# Substitutions in a minibinder against an Hcp1 family protein

The target is an Hcp1 family type VI secretion system effector from Pseudomonadota. Its binding site consisted mostly of β-strands, with some adjoining loops.

Target sequence: MVFDAYLKIEGIPGEALDAQFKGWIEMEDFDVGASQSASATATSAGGATGGRARMSDLFFRKTVDKSTPKLHEACCSGKHFKEVIIAVNRAGAEKLKYLEITLEEVIISSVNLNGNGSLEGGFPTETIRLNYGRMKMTYTQQKRTDGQGGGQVVGGWDGIANKVYA

Starting minibinder, 86 residues: GEEDAADRMMQRAFVRQYGRMVRSQIRELLERAESEDEDLEDPPEMTLEVEGVEVDPELQALMRLHERYQRLRRRFVARRRARRAQ

Backbone model:
């Protein structure tokens, strides 16, 4: 295990026991992708709808826990969340955050529960898809013994601010 | 040491991931620019801030890619404003 990853979504507690992320949702993995399925027969874009630009949804996988029923309910109702935070820590004695992802204006676009009958202690898992209007990714470098490092790289995408204001 | 190598690996992973996002937005912007339909929305804002980290070749490439997106976005917005001013 090179890292531990936790997700916080307002009103949907998980089962994390970590002191820093108590009650957060523990993630097994996540995918912040830019891959999109494009229509192979893209025709004229003469749509009258003023569709906003979109980024690929964020996917994450988790073991079923107490957050599962609320995630399903929120997905089915189309509940809107102001903010979702993903924190990734390095494994080790000092659990320093090295990656943080903040999503804003979030909707749970799908929840897929997958069970298998493995007798080797595997619990059911589920894959959650999050659609978002804004994202910020922050990489924080650890300061080295030679005095180098300790800085940050920050990337942001804002699909909401591109709207025309009167 | 080994912590330095892990840091470089993590930086490269971040750079590659955000780079994929920037490339995706460039493709989308170029497709919108080829359309003759009027678009009411400006393209998304994308930001990149780099402070206090070693700039290796992959990070430098990301910085250039982000600059390309910004140039394309500025041209797109300028053309839309010119059309609306007519």
């Amino acid at each position: 295990m090179v890292f531990d990853a936790y997700l916080k979504i307002e009103g949907i507690p998980g089962e994390a026991l970590d002191a820093q992320f108590k009650g957060w949702i523990e993630m097994e993995d996540f995918d912040v992708g830019a891959s999109q399925s494009a229509s192979a027969t893209a025709t004229s874009a003469g749509g009258a709808t003023g569709g906003r630009a979109r980024m690929s949804d964020l996917f994450f996988r988790k073991t079923v826990d107490k957050s599962t029923p609320k995630l399903h309910e929120a997905c089915c109702s189309g509940k809107h969340f102001k903010e979702v935070i993903i924190a990734v820590n390095r494994a080790g004695a000092e659990k320093l955050k090295y990656l943080e992802i903040t999503l804003e204006e979030v909707i749970i676009s799908s929840v897929n529960l997958n069970g298998n009958g493995s007798l080797e202690g595997g619990f059911p898992t589920e894959t959650i898809r999050l659609n978002y209007g804004r994202m910020k990714m922050t990489y924080t470098q650890q300061k080295r013994t030679d005095g180098q490092g300790g800085g940050q790289v920050v990337g942001g995408w804002d699909g909401i601010a591109n709207k025309v204001y009167a | 040491g080994e912590e330095d190598a892990a840091d470089r690996m993590m930086q490269r992973a971040f750079v590659r991931q955000y780079g994929r996002m920037v490339r995706s937005q460039i493709r989308e912007l170029l497709e919108r620019a080829e359309s003759e339909d009027e678009d009411l929305e400006d393209p998304p804002e994308m930001t990149l801030e780099v402070e206090g980290v070693e700039v290796d070749p992959e990070l430098q490439a990301l910085m250039r890619l982000h600059e390309r997106y910004q140039r394309l976005r500025r041209r797109f917005v300028a053309r839309r404003r010119a059309r609306r001013a007519q």

The binder laid its first helix across the site and paired a strand with the target's Gln152 to Asp158 segment. All structures and binding effects were predicted by evaluating modelled interfaces, and none was measured. Each variant was built on, and compared with, the best design so far, called the working design.

## Arg20 to Lys and Glu49 to Val

Binder Arg20, in the first helix, grazed target Ala34, while strand residue Glu49 paired its backbone with target Val154. Once Lys and Val were introduced, the binder was predicted to bind more tightly, and this became the working design.

Lys20 formed a salt bridge with target Asp31 and packed against Val32. Val49 kept the backbone pairing. The new charge pair and valine's preference for strands could both have helped.

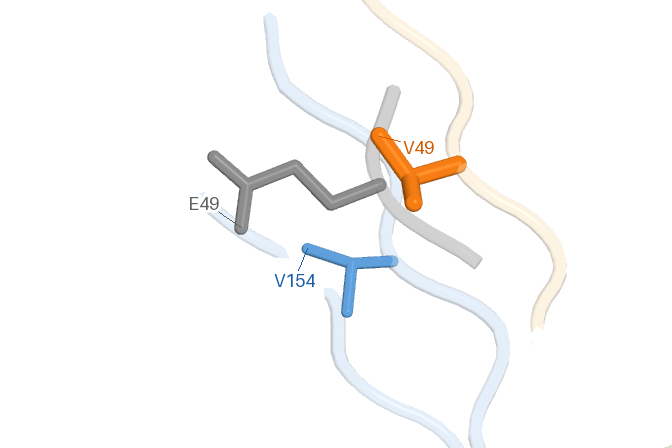
Glu49 to Val beside target Val154, with the old side chain gray, the new one orange and the target blue. Here and below, any dashes link polar atoms that lie close in one sampled model; the text follows the consensus of the predictions, so the two can differ.

## Lys20 to Asn and Glu28 to Arg

Binder Lys20 paired with target Asp31, and helix residue Glu28 bonded to target Ser35 and Arg54. With Asn and Arg in their places, predicted binding went down, and the variant was dropped.

Asn20 only brushed target Asp31 and Gly33, and Arg28 only Gln36 and Met55. Both salt bridges were gone, a plausible cause of the decline.

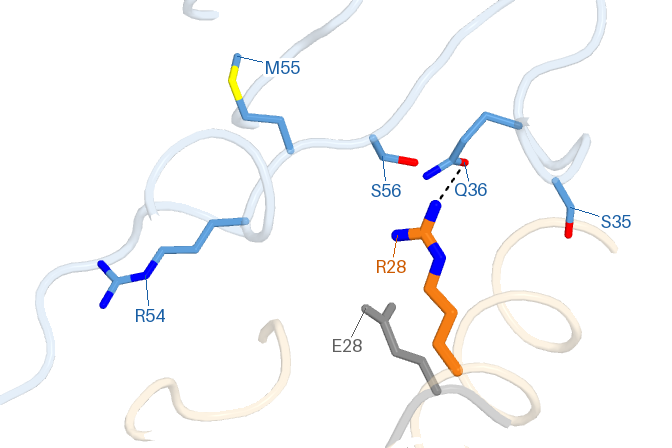
Glu28 to Arg, with target Ser35, Gln36, Arg54 and Met55.

## Tyr18 to Glu and Thr47 to Ser

Binder Tyr18, in the helix, lay on target Met135, Gly155 and Gly156. Both it and strand residue Thr47 hydrogen-bonded to the Gly156 backbone. The predicted effect of Glu and Ser on affinity was strongly detrimental.

The binder shifted, Glu18 made little contact, and Ser47 kept only its backbone pairing. Glycines leave a flat surface that a ring can cover, and a carboxylate probably suited it poorly, although Ser47 may have contributed.

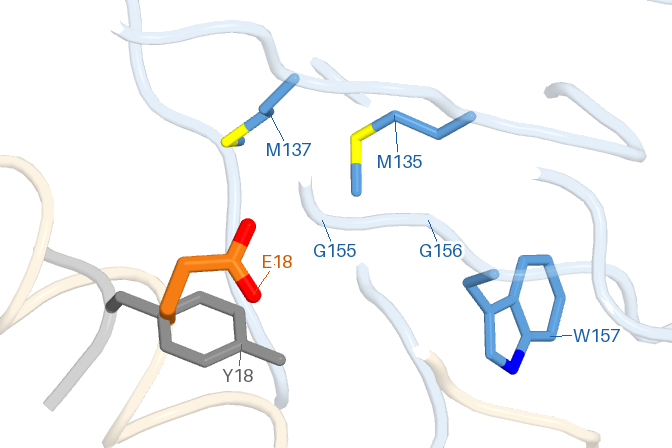
Tyr18 to Glu, with target Met135, Met137, Gly155 and Gly156.

## Met10 to Tyr and Asp42 to Met

Binder Met10 rested on a hydrophobic target patch of Phe3, Val88, Tyr98, Leu99 and Tyr139, while loop residue Asp42 skimmed target Asn162 and Lys163. The expected outcome of Tyr and Met was no real change in binding, so neither was kept.

Tyr10 traded some packing for hydrogen bonds to the backbone of target Asn89 and Arg90, and Met42 settled against target Asn162 and Val164. Gains and losses apparently balanced.

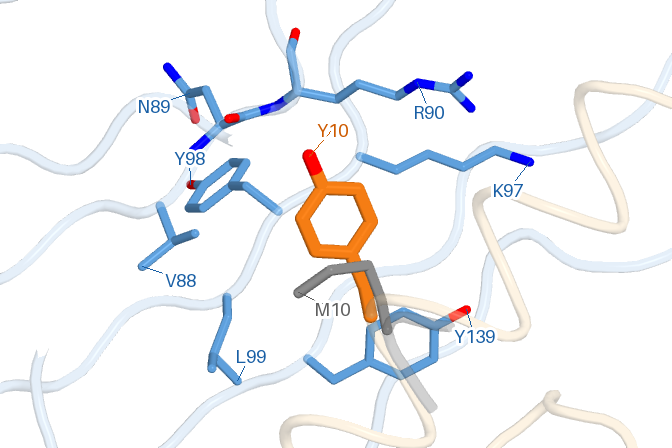
Met10 to Tyr, with target Asn89, Arg90, Tyr98 and Tyr139.

## Glu28 to Asp and Glu41 to Lys

Binder Glu28 engaged target Ser35 and Arg54, and loop residue Glu41 hydrogen-bonded to the backbone of target Arg52. Asp and Lys left the binder's modelled affinity on par with the working design, which stayed in place.

The shorter Asp28 still formed the salt bridge with target Arg54. Lys41 moved against target Ala53 and Asn162, suggesting that this loop position could accommodate either charge.

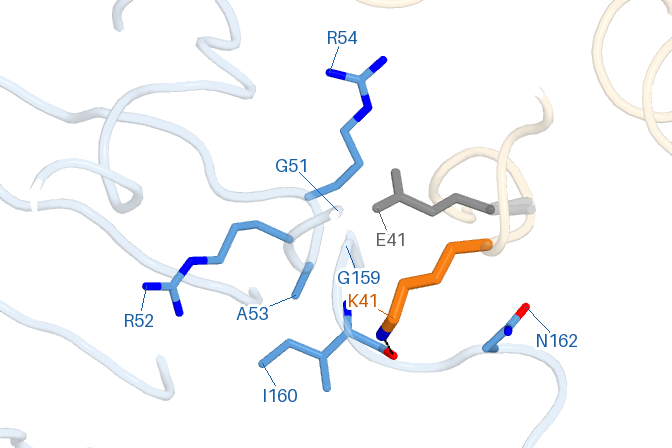
Glu41 to Lys, with target Arg52, Ala53 and Asn162.

## Gln17 to Leu and Met46 to Leu

Binder Gln17, in the helix, touched target Phe30, Val32 and Met137 and hydrogen-bonded to the Val32 backbone. Strand residue Met46 leaned on target Trp157. With both leucines introduced, predicted binding was neither tighter nor weaker, and the variant was set aside.

Leu17 could not form the hydrogen bond, but hydrophobic packing on the same neighbours may have compensated. Leu46 preserved the contact with target Trp157.

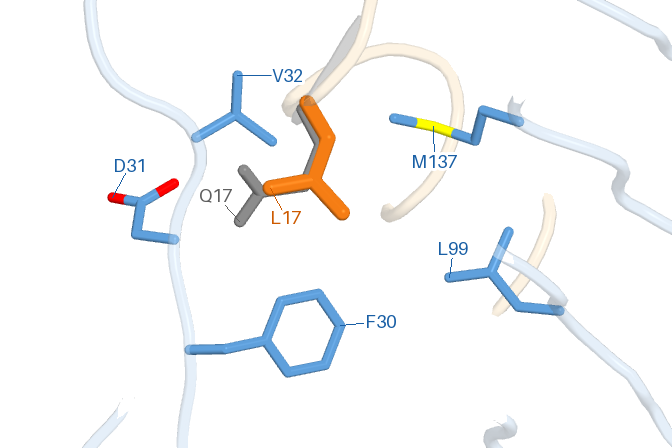
Gln17 to Leu, with target Phe30, Asp31, Val32 and Met137.

## Asp7 to His, Gln25 to Phe and Arg32 to Gln

In the binder's helix, Asp7 formed a salt bridge with target Arg144, Gln25 hydrogen-bonded to target Ser35 and Trp157, and Arg32 sat near the like charge of target Arg54. With His, Phe and Gln, computed binding stayed flat, and none was retained.

His7 kept a backbone bond to target Tyr139, Phe25 packed against target Arg54 and Trp157, and Gln32 left the interface. New packing and reduced repulsion may have offset the lost polar bonds.

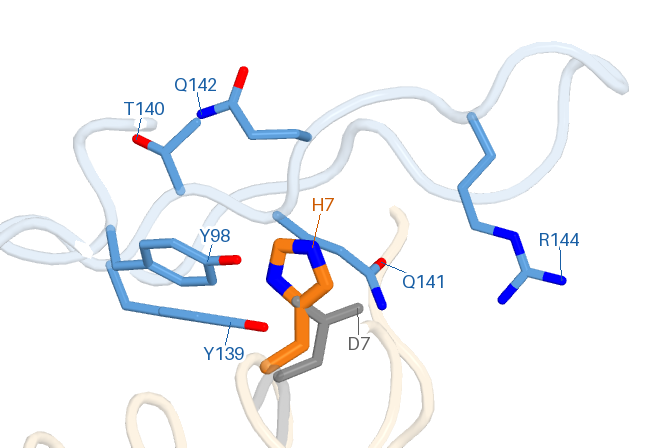
Asp7 to His, with target Tyr98, Tyr139, Gln142 and Arg144.

## Phe14 to Ile, Asp39 to Asn and Glu51 to Pro

Binder Phe14 nestled among target Leu99, Met137, Thr138, Tyr139, Val153 and Val154. Loop residue Asp39 grazed target Arg54, and strand residue Glu51 paired with target Gln152. The expected effect of Ile, Asn and Pro on affinity was severely detrimental.

No reliable complex emerged, so there were no new contacts to read. Isoleucine may have underfilled the ring's pocket, and proline lacks the backbone NH used in strand pairing. Either could have been responsible.

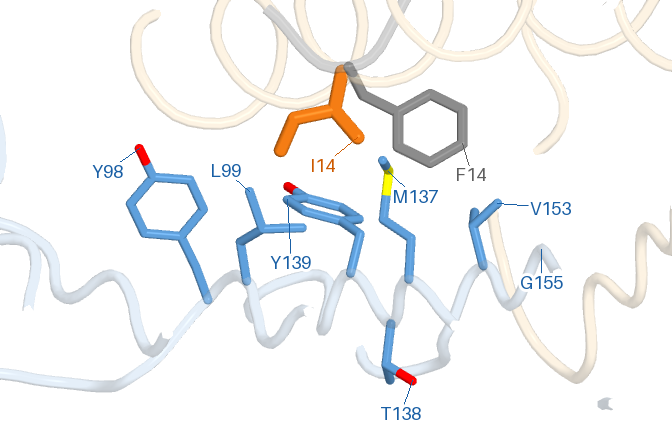
Phe14 to Ile, with target Leu99, Met137, Tyr139 and Val153.

## Gln11 to Asn, Arg32 to Lys and Asp42 to Glu

Binder Gln11 lay against target Tyr139, Arg32 against target Arg54, and Asp42 loosely beside target Asn162. The predicted outcome of these three conservative substitutions was essentially unchanged binding, and the working design stood.

Asn11 still touched target Tyr139, while Lys32 and Glu42 lay near target Arg54. Similar chemistry probably meant similar interactions, although binder Gln25 lost its hold on target Trp157.

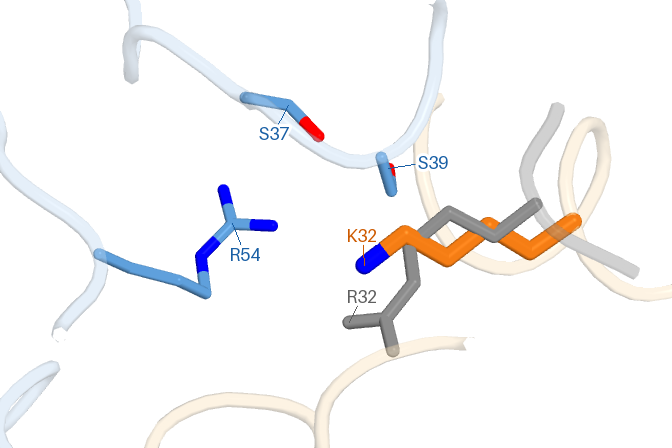
Arg32 to Lys, with target Ser37, Ser39 and Arg54.

## Pro44 to Met and Val49 to Met

Binder Pro44, just before the strand, packed against target Arg54, Trp157 and Gly159, and Val49 paired with target Val154. The two methionines made the binder far inferior to the working design in predicted binding.

The variant could not be placed on the target with confidence. Proline's rigid ring may have positioned the strand for pairing, although the loss of valine could also have mattered.

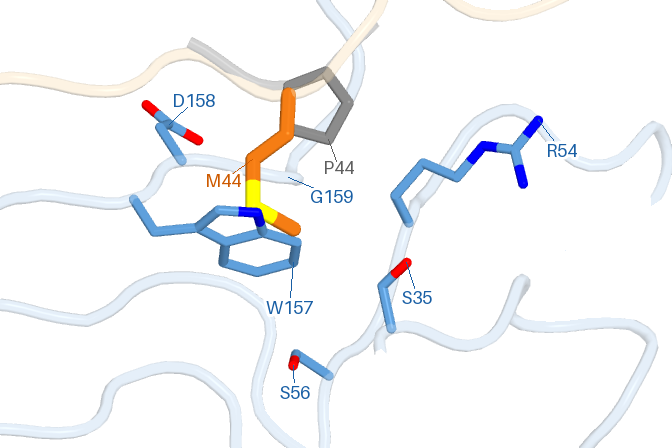
Pro44 to Met, with the variant laid onto the earlier pose beside target Arg54, Trp157 and Gly159.

## Asp7 to Asn, Met21 to Leu and Glu45 to Arg

Binder Asp7 paired with target Arg144, and helix residue Met21 touched target Val32, Tyr132, Met135 and Trp157. Strand residue Glu45 bonded through its backbone to target Asp158. Once Asn, Leu and Arg were introduced, the binder was predicted to bind more tightly, and all three entered the working design.

Asn7 exchanged the salt bridge for a hydrogen bond to the backbone of target Gln142. Leu21 packed only against target Trp157. Arg45 kept the strand pairing and perhaps suited the acidic Asp158 better, though no salt bridge appeared. No single substitution could be credited.

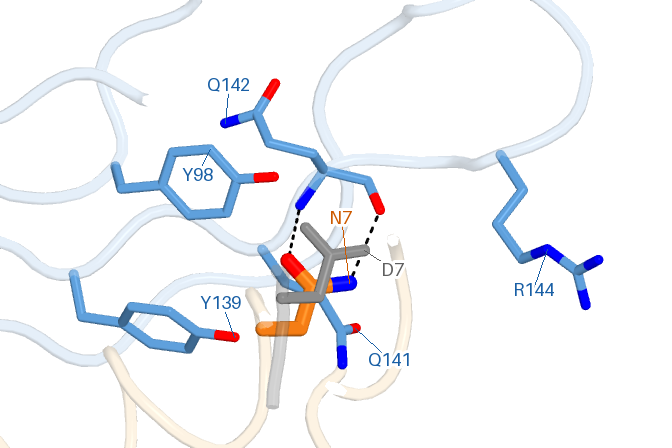
Asp7 to Asn, with target Tyr139, Gln141, Gln142 and Arg144.

## Arg32 to Lys and Met46 to Trp

Binder Arg32 now had no steady target contact, while Met46 rested on target Trp157. With Lys and Trp, modelled binding went down, and the variant was discarded.

Lys32 stayed clear of the target. Trp46 packed against target Met135 and Gly156 instead, and binder Leu21 and Gln25 lost their packing on Trp157. Since leucine had been tolerated at position 46, the bulky indole probably crowded this cluster.

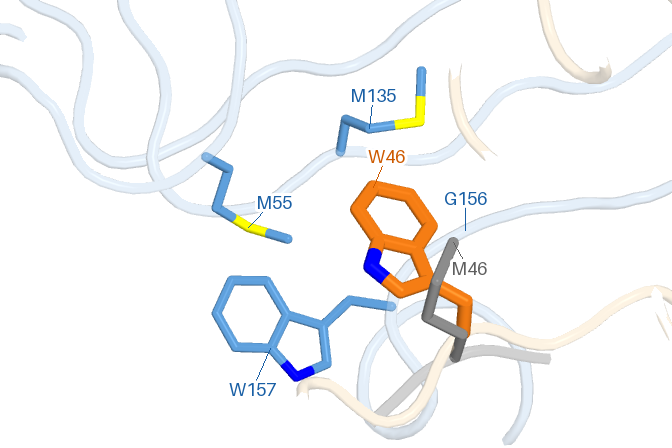
Met46 to Trp, with target Met135, Gly156 and Trp157.

## Leu21 to Phe and Gly52 to Asp

Binder Leu21 touched target Trp157, and loop residue Gly52 skimmed target Gln141 and Gly151. The predicted effect of Phe and Asp on affinity was detrimental, so neither was kept.

Phe21 reached target Val32, Ser56, Met135 and Trp157, and Asp52 paired its backbone with target Gly151. These added contacts did not explain the decline. Binder Phe14 and Tyr18 both lost some packing, so the larger ring or the stiffer turn may have disturbed them.

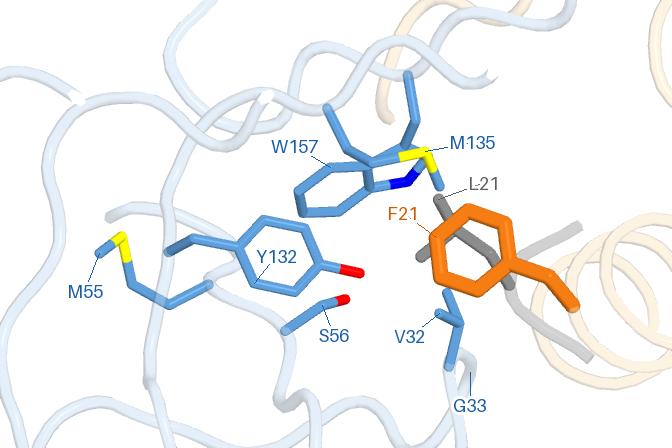
Leu21 to Phe, with target Val32, Ser56, Met135 and Trp157.

## Ala5 to Met, Ala6 to Tyr and Val53 to Leu

Early in the binder's helix, Ala5 made no steady contact and Ala6 touched target Met1, Phe3 and Tyr98. Loop residue Val53 lay against target Gln141 and Gly151 to Val153. The computed outcome of Met, Tyr and Leu was no appreciable change in binding, and they were left behind.

Met5 remained off the target, Tyr6 reached target Val2 and Arg90, and Leu53 added target Tyr139. These edges apparently had room for larger side chains without rewarding them.

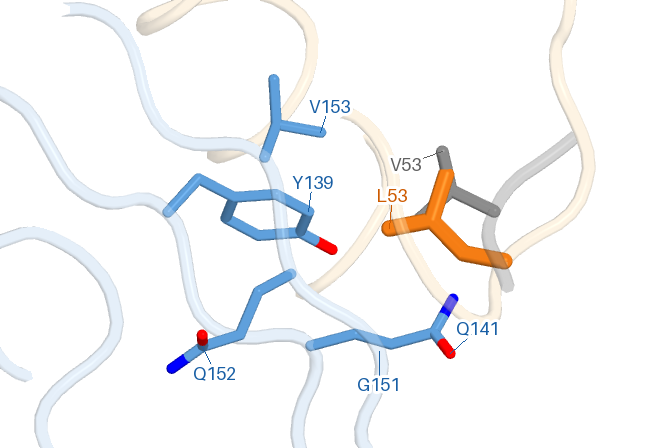
Val53 to Leu, with target Tyr139, Gln141, Gln152 and Val153.

## Tyr18 to Arg, Arg45 to Asn and Glu51 to Asn

Binder Tyr18 covered target Gly155 and Gly156, while Arg45 and Glu51 paired with target Asp158 and Gln152. Arg and the two asparagines left predicted binding far below that of the working design.

No trustworthy binding mode was found. As with glutamate, a charge may have been a poor replacement for the ring at position 18. Asparagine also has a low strand propensity and could have loosened the pairing at both ends.

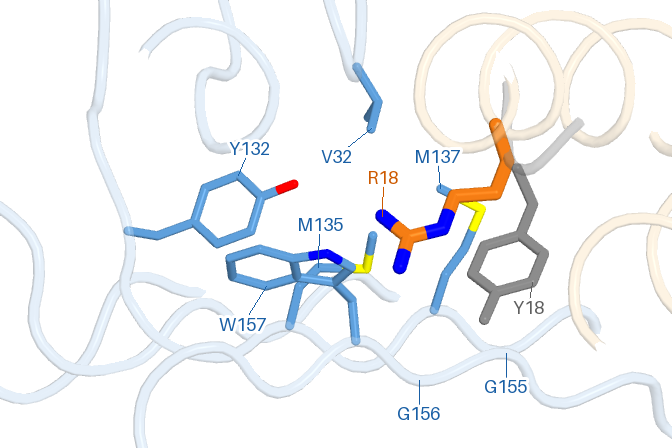
Tyr18 to Arg, with the variant laid onto the earlier pose beside target Met135, Gly155 and Gly156.

## Gln11 to Met, Tyr18 to Phe and Val77 to Ile

Binder Gln11 touched target Tyr139, Tyr18 packed on target Gly155 and Gly156 and hydrogen-bonded to the latter, and Val77, in the second helix, made no steady contact. With Met, Phe and Ile introduced, the binder was expected to bind about as tightly, and the working design remained.

Met11 also reached target Val153, and Ile77 stayed away. Phe18 covered the same glycines without the hydrogen bond, suggesting that the ring mattered more than the hydroxyl.

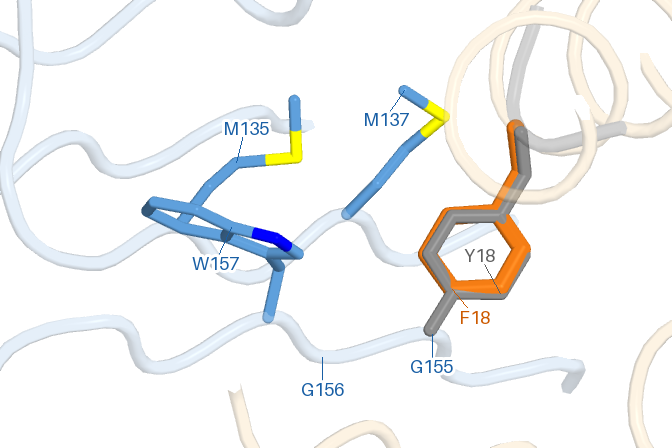
Tyr18 to Phe, with target Gly155, Gly156 and Trp157.

## Glu28 to Gln, Asp39 to Gln and Arg81 to Tyr

Binder Glu28 by now only brushed target Arg54, Asp39 had no steady contact, and Arg81, in the second helix, grazed target Tyr165. With two glutamines and a tyrosine, predicted binding fell sharply.

None of the new residues held a target contact. The binder shifted, and its Leu21 came off target Trp157. The slight original contacts could not account for so large a loss, though altered charge or folding might have.

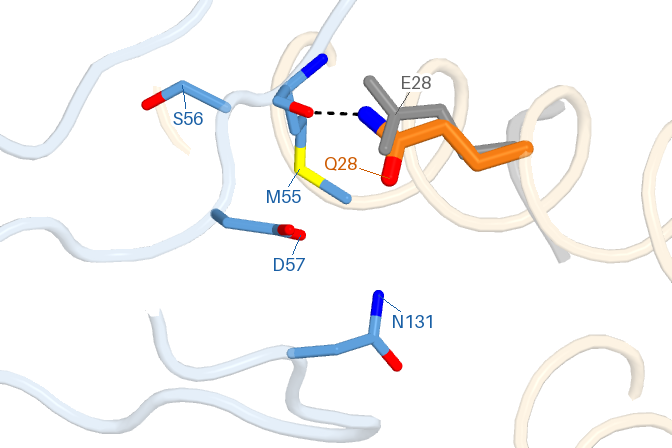
Glu28 to Gln, with the old binder laid onto the new pose near target Met55, Ser56 and Asp57.

## What the target wants from a binder

The best design carried Asp7 to Asn, Arg20 to Lys, Met21 to Leu, Glu45 to Arg and Glu49 to Val. It was predicted to bind far better than the starting design, through a confidently modelled interface.

Final sequence: GEEDAANRMMQRAFVRQYGKLVRSQIRELLERAESEDEDLEDPPRMTLVVEGVEVDPELQALMRLHERYQRLRRRFVARRRARRAQ

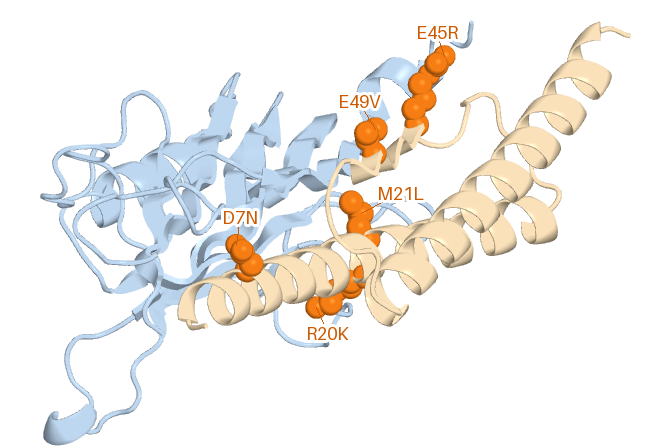
The final complex, with the target pale blue, the binder pale orange and side chains that differ from the start as orange spheres.

The predictions favored a helix with Met10 and Phe14 on the hydrophobic patch around target Tyr139, and an aromatic residue at binder position 18 over target Gly155 and Gly156. Nearby, binder Lys20 paired with target Asp31, and Asn7 bonded to the target backbone. Around target Trp157, they favored moderately sized hydrophobic side chains at binder positions 21 and 46, alongside Pro44. Binder residues 45 to 51 needed to remain a good strand, paired with target Gln152 to Asp158.

The predictions disfavored variants with a charge at binder position 18, large rings at 21 or 46, proline or asparagine in the strand, or replacements of Phe14 or Pro44. Because substitutions were always made together, these preferences remain inferences, and extra contacts alone did not reliably improve predicted binding.